# Side-chain swaps in a minibinder against a Panacea domain protein

The target was an antitoxin SocA-like Panacea domain-containing protein from Campylobacterales, and the sequence used may represent just one of its domains.

Target sequence: MKALDVAKYFLFLARSKEAGDTLSNLKIQKMLYYAQGYMLAIFEKPLFDDRIEAWTHGPVVKAVYEQFKKYGSNSISFDELEDFDTDCIANNKDAHELLVLIFDKYGSMGAWELREKTHEEYPWKSSHVASLGNEITQDTIATFFKEENKKEALRLKELQKNDMEINELWP

The site was mostly helical, with a mix of hydrophobic and charged side chains, and also took in loops, including the target's C-terminal tail. The binder was a 66-residue minibinder with three helices.

Starting binder: MTLEEKLDVVADRLAPKLDPDERKILERYRRQIRRLVREGIIKNDEYLKSHLRAALFVINYHRASR

Here is the predicted structure of the unmutated complex.
């Protein structure tokens, strides 16, 4: 799928909360990075094929940055969801469950906090040093998330295999 | 049976299996999912199941993290 569709799904999740959350461009970029990392680590396939680049403020998907740069550091308007079809993600079980978890886990963290976290991680550090906006490759991301988050990734995979069956509770 | 009725049955069957903190998470997602049903975004049983599975995944993650 496209990274912009994933970004819009995060906006959809933010709008769907009772209290209403907001997301900035910086925050959405970090959430895309973590979503891709866990997708590669858990399911051994990319969530999206868009390049992730090592920019000064952390990992970025250029196409998504360009779409939302008009908001500067402000919250992205939910008008971006006009004509957005959630079915493509809601019908993908692995993506849907992962994105809801990523939103739950990282959605309440500050954008700057997430930026600082990515600056301490190998994928950004190794790609940024050479530093003409160099790609953080899928292999680099996958290796990091498998190794540094090995216990976390295995636990998430186990939870998906062993979750309570909604069908057993269905009327 | 309507989608809202199915949501309520499943949530009521889940609640006894959860501790108080997990029930708070369940109720948050129950309200979100109900709104999505009323808005026509959740269109049928398969979409409702998908949203319920995602909510349960979050609950199971929090349980495993304690």

All structures and effects described here were computed, and none was measured by experiment. Each trial was made on, and compared with, the current lead, which at first was the starting binder.

## Trial 1: Lys49Phe

Swapping Lys49 for phenylalanine in binder helix 3 weakened predicted binding. The lysine had rested on target Ile166 and Trp170 and hydrogen-bonded to Asn167. The ring touched the same residues but could not form that bond, and binder Leu52 and Arg53 lost contact with target Ile166. Either loss may have mattered, and the swap was dropped.

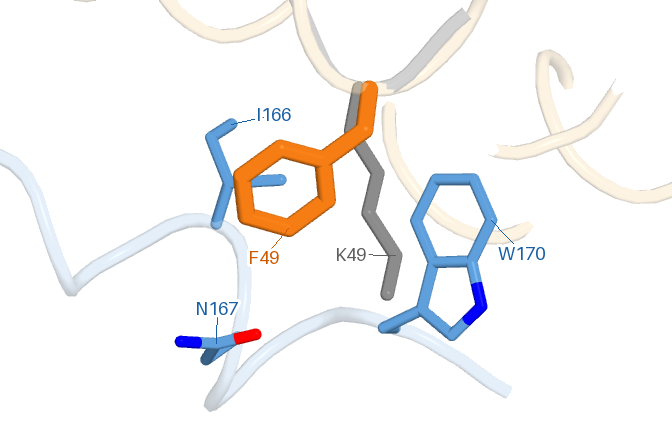
Lys49Phe beside target Ile166, Asn167 and Trp170, with the old side chain in gray, the new one in orange and target residues in blue. Throughout, dashed lines are the polar contacts of just the one model drawn; a bond that most other predictions lack is treated as absent in the text.

## Trial 2: Arg31Lys

Predicted affinity held about level with Arg31Lys in helix 2. The arginine had formed a salt bridge with target Glu18, which the shorter lysine only grazed. The positive charge remained, and the bridge itself seemed dispensable. The current lead kept its arginine.

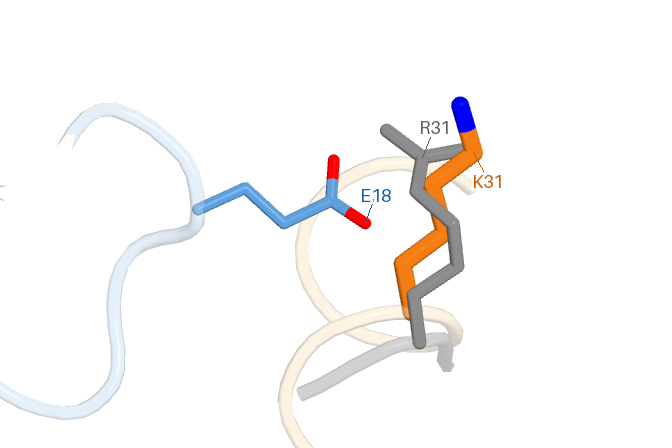
Arg31Lys next to target Glu18.

## Trial 3: Ile41Ser

Ile41Ser, in the loop between helices 2 and 3, raised predicted affinity. Both side chains lay against target Phe12. With serine, binder Glu39 gained a salt bridge to target Arg15 and binder Leu36 reached target Ser16, although binder Arg35 lost a hydrogen bond to the Arg15 backbone. The smaller residue may have let its neighbors settle closer. This design became the current lead.

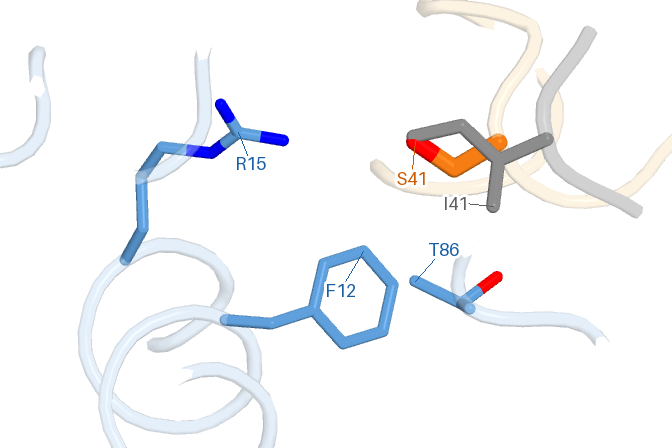
Ile41Ser with target Phe12, Arg15 and Thr86.

## Trial 4: Arg13Ala and Lys49Phe

Combining Arg13Ala in helix 1 with Lys49Phe in helix 3 strengthened predicted binding. Alanine still touched target Leu169 but gave up the arginine's hydrogen bonds to the backbone of Leu169 and Trp170. Phe49 again lost the bond to target Asn167. Elsewhere, binder Tyr29 gained a hydrogen bond to target Asp104, and binder Arg53 a salt bridge to target Glu97.

Those gains may have outweighed the losses. Lys49Phe had been unfavorable alone on the starting binder, so neither swap could be credited separately. Both were carried forward.

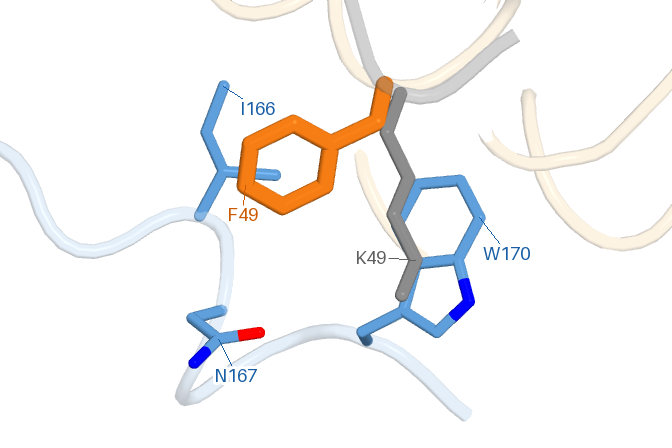
Lys49Phe against target Ile166, Asn167 and Trp170.

## Trial 5: Ala13Lys, Glu46Asp, Tyr47Thr and Leu56Lys

Predicted affinity increased when Ala13Lys in helix 1 was joined by Glu46Asp, Tyr47Thr and Leu56Lys in helix 3. Lys13 restored a hydrogen bond to the backbone of target Leu169. Binder Asp46, like the glutamate, only brushed target Asn91, while Thr47 bonded to Asn91 in place of the tyrosine's bond to Asp87.

Binder Lys56 gave up the leucine's contact with target Met164, stayed against Ile166 and formed a salt bridge with Asp163. A long chain with a charged tip plausibly suited this partly hydrophobic, partly acidic patch, though no swap was isolated. All four entered the current lead.

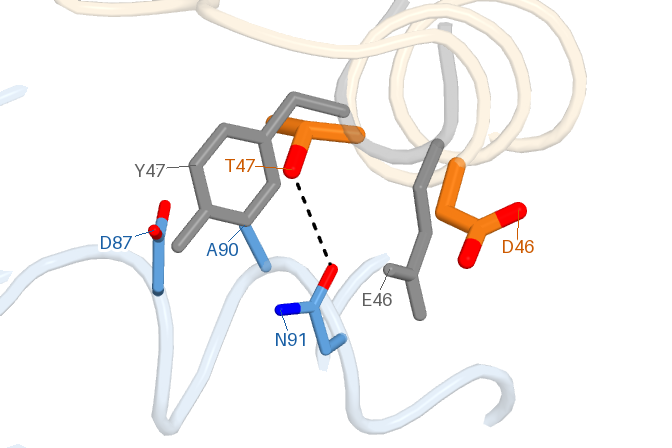
Tyr47Thr and Glu46Asp near target Asp87, Ala90 and Asn91.

## Trial 6: Lys6Leu, Val9Met, Tyr29Asn and Ala64Glu

Lys6Leu and Val9Met in helix 1, Tyr29Asn in helix 2 and Ala64Glu in helix 3 together made predicted binding much weaker. The binder shifted on the target. Leu6 and Met9 still met the target's tail, but Asn29 lost the tyrosine's contacts with target Val100 and Asp104. Binder Ala64 had nestled against target Glu152, Arg155 and Leu156, whereas glutamate only skimmed Arg155 and Leu159. The changes at 29 and 64 were the likelier causes, and the set was discarded.

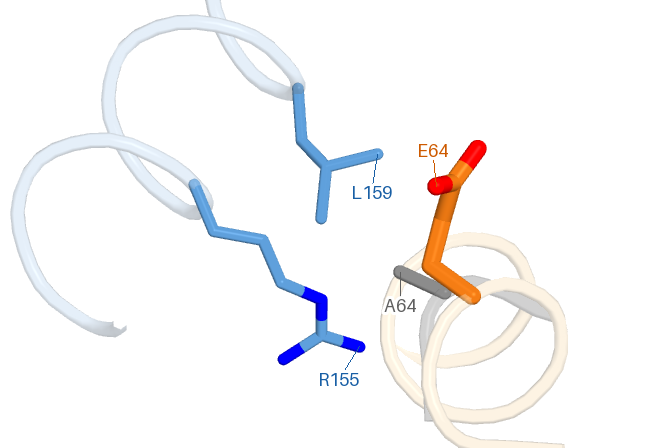
Ala64Glu near target Arg155 and Leu159, with the old binder laid onto the new pose.

## Trial 7: Arg31Glu

With Arg31Glu in helix 2, predicted affinity fell. The salt bridge to target Glu18 disappeared, as did the bond from binder Tyr29 to target Asp104. Since lysine had been tolerated with little contact, repulsion between the glutamates was a likelier explanation than the missing bridge alone. Arg31 stayed.

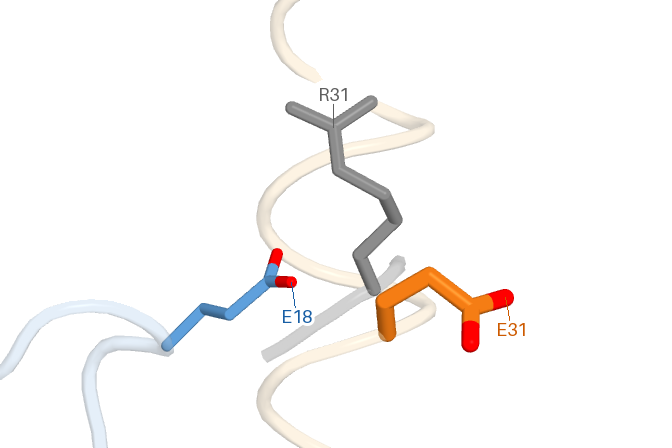
Arg31Glu and target Glu18.

## Trial 8: Val9Ile, Pro20Glu, Phe49Lys and His51Ile

Predicted affinity dropped sharply with Val9Ile in helix 1, Pro20Glu in helix 2, and Phe49Lys and His51Ile in helix 3. Binder Ile9 and Ile51 kept their predecessors' contacts with target Pro171 and His96, respectively, and position 20 stayed off the interface. Lys49 retained target Trp170 but lost Ile166. Binder Tyr29 and Lys56 also lost their links to target Asp104 and Asp163. The modest local changes did not explain so large a drop, and none was kept.

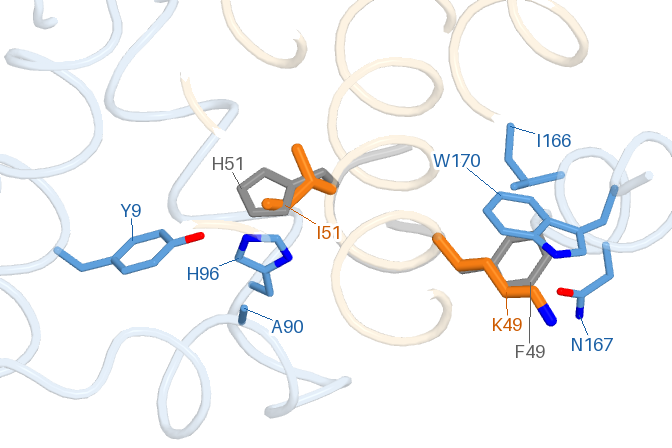
Phe49Lys and His51Ile with target Tyr9, Ala90, His96, Ile166, Asn167 and Trp170.

## Trial 9: Lys13Ala, Arg31Glu, Ser41Glu and Phe57Asp

The combination of Lys13Ala in helix 1, Arg31Glu in helix 2, Ser41Glu in the following loop and Phe57Asp in helix 3 was expected to hurt binding severely. No reliable pose emerged, so the new contacts were unknown. Binder Phe57 had filled a largely hydrophobic pocket formed by target Ile42, Phe43, Glu97, Leu101 and Leu156. An aspartate there would probably be costly to bury, but the already unfavorable Arg31Glu was also present. The current lead stood.

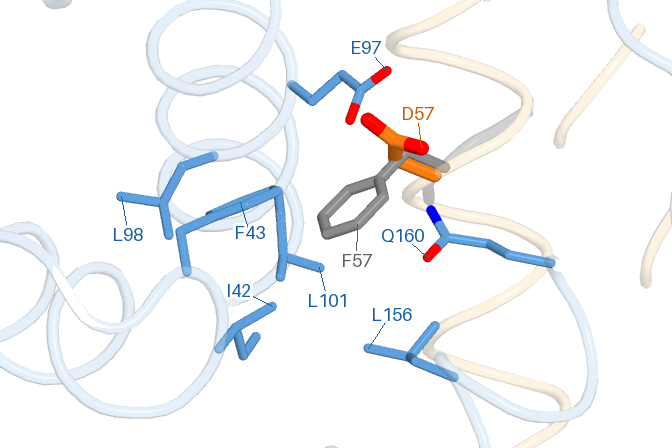
Phe57Asp laid onto the earlier design's pose, among target Ile42, Phe43, Glu97, Leu98, Leu101, Leu156 and Gln160.

## Trial 10: Tyr29Ile

On its own, Tyr29Ile in helix 2 caused a large decrease in predicted affinity. The tyrosine had leaned on target Val100 and hydrogen-bonded to Asp104, while isoleucine made no lasting target contact. The position appeared to need the ring's reach, its hydroxyl or both, which also fitted the result with asparagine in trial 6. Tyr29 was retained.

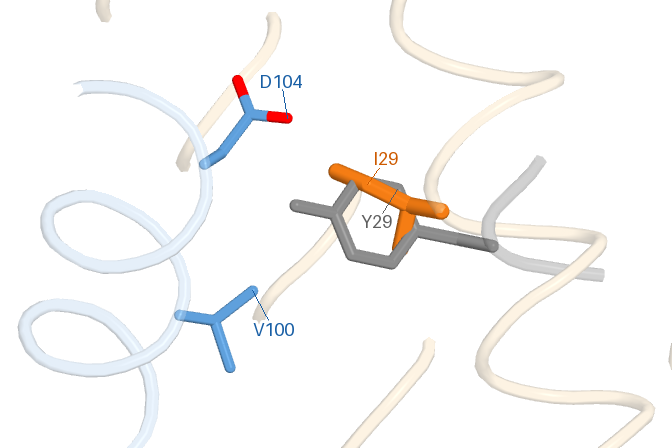
Tyr29Ile facing target Val100 and Asp104.

## Trial 11: Ala64Tyr

Predicted binding was weaker with Ala64Tyr, near the end of helix 3. The ring lay on target Arg155 and Leu159, giving up the alanine's contacts with Glu152 and Leu156. Binder Phe57 and Tyr61 lost target Phe43 and Ile42, respectively, and the Tyr29 bond to target Asp104 was lost too. The added bulk may have nudged the helix out of place, and the swap was set aside.

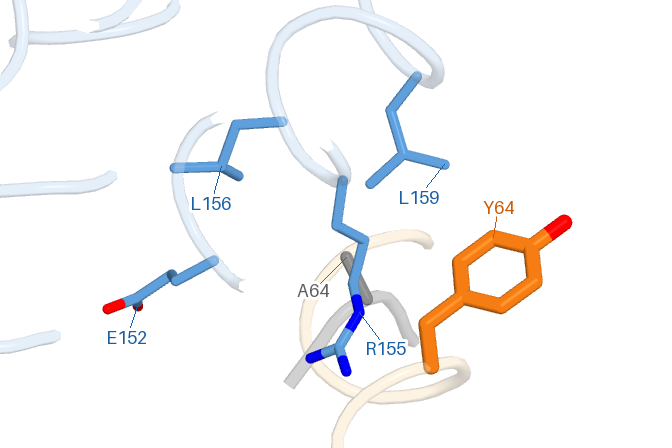
Ala64Tyr among target Glu152, Arg155, Leu156 and Leu159.

## Trial 12: Arg28Pro and Ala54Leu

Pairing Arg28Pro in helix 2 with Ala54Leu in helix 3 greatly weakened predicted binding. Proline removed the arginine's salt bridge to target Asp104 and may have distorted the helix. Leucine met the same target residues as alanine, His96, Glu97 and Val100, but could have crowded them. Binder Tyr29 also lost its hold on the target. Either swap could have been responsible, and both were dropped.

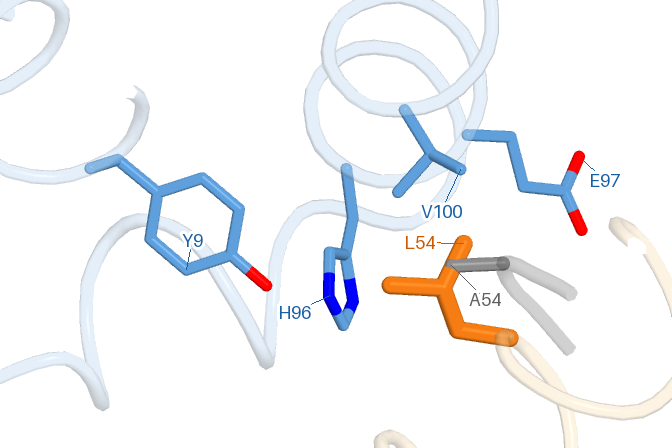
Ala54Leu with target Tyr9, His96, Glu97 and Val100.

## Trial 13: Arg31Lys, Arg35Lys, Arg63Tyr and Ser65Gln

Arg31Lys and Arg35Lys in helix 2, with Arg63Tyr and Ser65Gln in helix 3, left predicted affinity essentially unchanged. Lys31 lost the bridge to target Glu18, while Lys35 kept the arginine's bonds to the backbone of target Arg15 and Ser16 and extended them to Lys17. Binder Tyr63 and Gln65 made fuller contact with target Leu159 and Glu152, respectively. These peripheral gains and losses were either minor or offsetting, so the current lead remained.

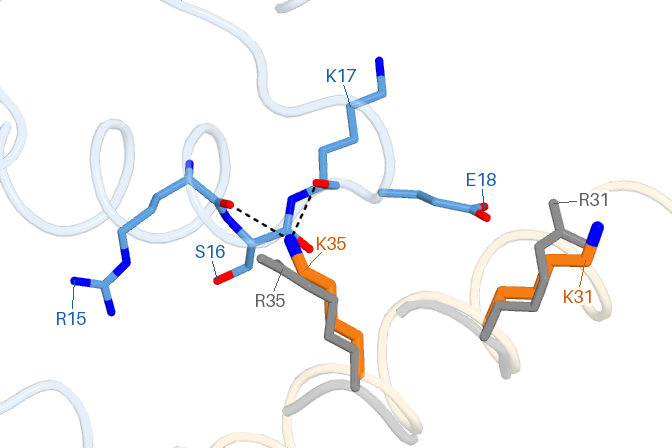
Arg35Lys and Arg31Lys beside target Arg15, Ser16, Lys17 and Glu18.

## Trial 14: Ala54Ser

Ala54Ser in helix 3 lowered predicted affinity. Serine kept the alanine's contacts with target Glu97 and Val100 and formed a hydrogen bond to His96. However, binder Tyr29, Lys56 and Phe57 lost their links to target Asp104, Asp163 and Phe43, respectively. Even a hydroxyl may have been too large or too polar for this close fit, and alanine stayed.

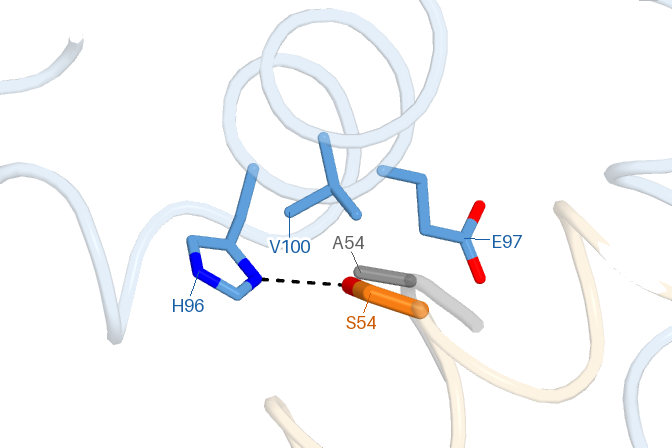
Ala54Ser against target His96, Glu97 and Val100.

## Trial 15: Phe49Lys and His51Tyr

There was no clear change in predicted binding with Phe49Lys and His51Tyr, both in helix 3. Lys49 kept the ring's contacts with target Ile166 and Trp170 and recovered the bond to Asn167. Binder Tyr51 stayed on target His96, reached Ala90 and hydrogen-bonded to target Tyr9. The extra bonds brought no net benefit, perhaps because they only replaced bonds to water. The pair was not adopted.

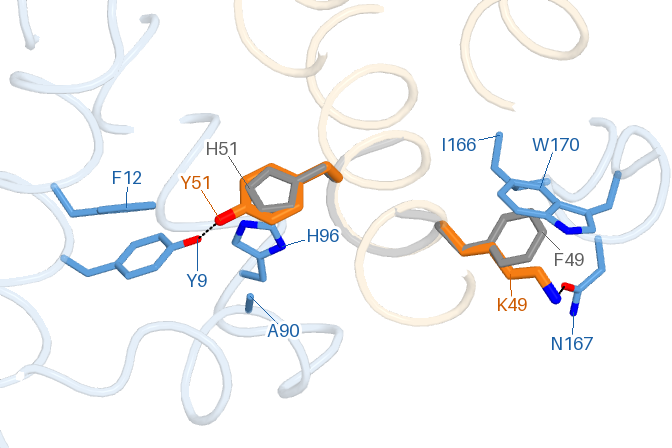
Phe49Lys and His51Tyr with target Tyr9, Phe12, Ala90, His96, Ile166, Asn167 and Trp170.

## Trial 16: Lys6Tyr, Asp45Glu, Arg53Tyr and Tyr61Met

Predicted affinity fell steeply when Lys6Tyr in helix 1 was combined with Asp45Glu, Arg53Tyr and Tyr61Met in helix 3. The binder could not be placed with confidence. Its Lys6 and Asp45 had been near target Trp170, and its Arg53 against target Lys93. Binder Tyr61 had been far more embedded, among target Tyr38, Ile42, Leu101, Lys105 and Glu152, with a hydrogen bond to Asn149. Losing that ring and hydroxyl was a plausible but unisolated cause. The set was rejected.

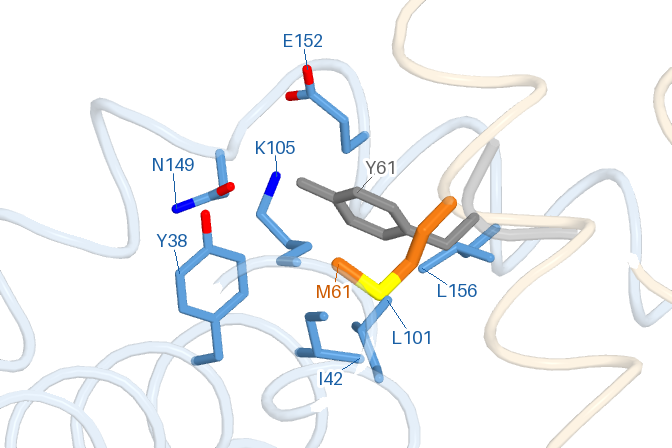
Tyr61Met laid onto the earlier design's pose, among target Tyr38, Ile42, Leu101, Lys105, Asn149, Glu152 and Leu156.

## Trial 17: Leu18Met, Arg28Glu, His51Tyr and Asn60Arg

Leu18Met in the first loop, Arg28Glu in helix 2, and His51Tyr and Asn60Arg in helix 3 were together expected to hurt binding. Position 18 stayed clear of the target, and Tyr51 again bonded to target Tyr9. Binder Arg60 traded the asparagine's bond to target Asp163 for a salt bridge with Glu165. Binder Glu28 lost the bridge to target Asp104, and neighboring Tyr29 lost its bond as well. The charge reversal near that aspartate was the likeliest cause, though it was not tested alone. Nothing was carried forward.

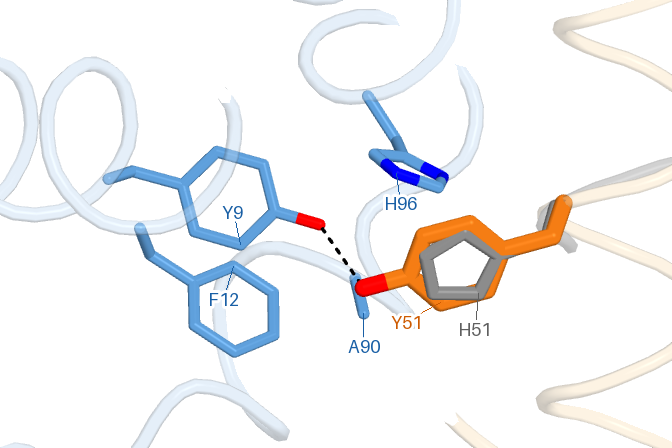
His51Tyr near target Tyr9, Phe12, Ala90 and His96.

## Trial 18: Tyr29Met and Ala54Asp

With Tyr29Met in helix 2 and Ala54Asp in helix 3, predicted binding was far weaker. No dependable pose was found. Methionine could not reproduce the tyrosine's bond to target Asp104, and aspartate would put a negative charge where alanine had sat against target Glu97 and Val100. Both positions had proved sensitive to single swaps, so both may have contributed. The pair was discarded.

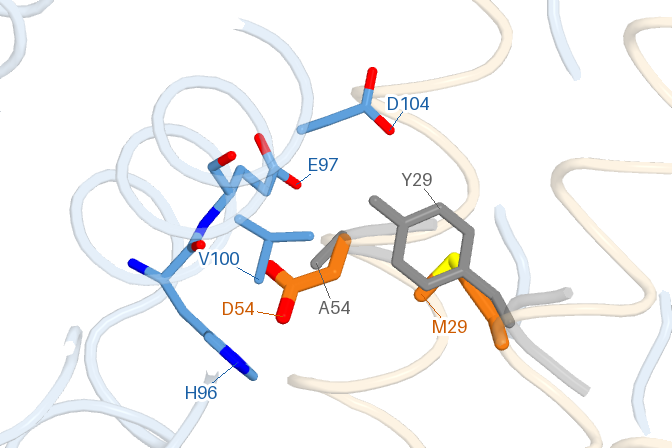
Ala54Asp and Tyr29Met laid onto the earlier design's pose, with target His96, Glu97, Val100 and Asp104.

## The final design

The design from trial 5 was the best overall, with a confidently modelled interface and much stronger predicted binding than the starting binder. It differed from the start by Arg13Lys, Ile41Ser, Glu46Asp, Tyr47Thr, Lys49Phe and Leu56Lys.

Final binder: MTLEEKLDVVADKLAPKLDPDERKILERYRRQIRRLVREGSIKNDDTLFSHLRAAKFVINYHRASR

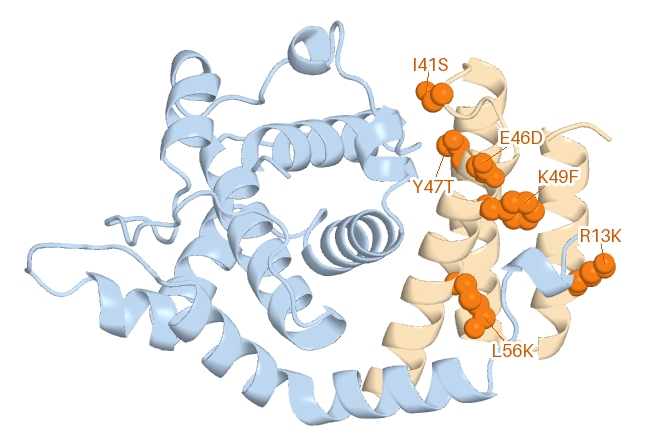
The whole final complex, with the target in pale blue, the binder in pale orange and the side chains that differ from the start as orange spheres.

## What this target wants from a binder

The predictions favored a closely seated helix 3. Aromatic Phe57 and Tyr61 filled the hydrophobic patch around target Ile42 and Leu101, although neither was swapped alone. Alanine was preferred at binder positions 54 and 64, where the helix ran close to the target.

In helix 2, the predictions strongly favored Tyr29, spanning target Val100 and Asp104. Its hydrogen bond was lost in many designs with weaker predicted binding, even when the swap lay elsewhere. Serine was favored over isoleucine at binder position 41, beside target Phe12.

Positive side chains at binder positions 28, 31 and 56 complemented target Asp104, Glu18 and Asp163, with the clearest evidence at 31. Along the target's tail, binder Val10, Leu14 and Leu48 supplied hydrophobic contact and Lys13 bonded to the backbone, while the preference between lysine and phenylalanine at 49 depended on context.

The predictions argued against replacing Tyr29, enlarging Ala54 or Ala64, and placing acidic side chains near the target's carboxylates or in its hydrophobic pocket. Extra contacts at the rim brought no predicted gain when they came at the expense of the central fit.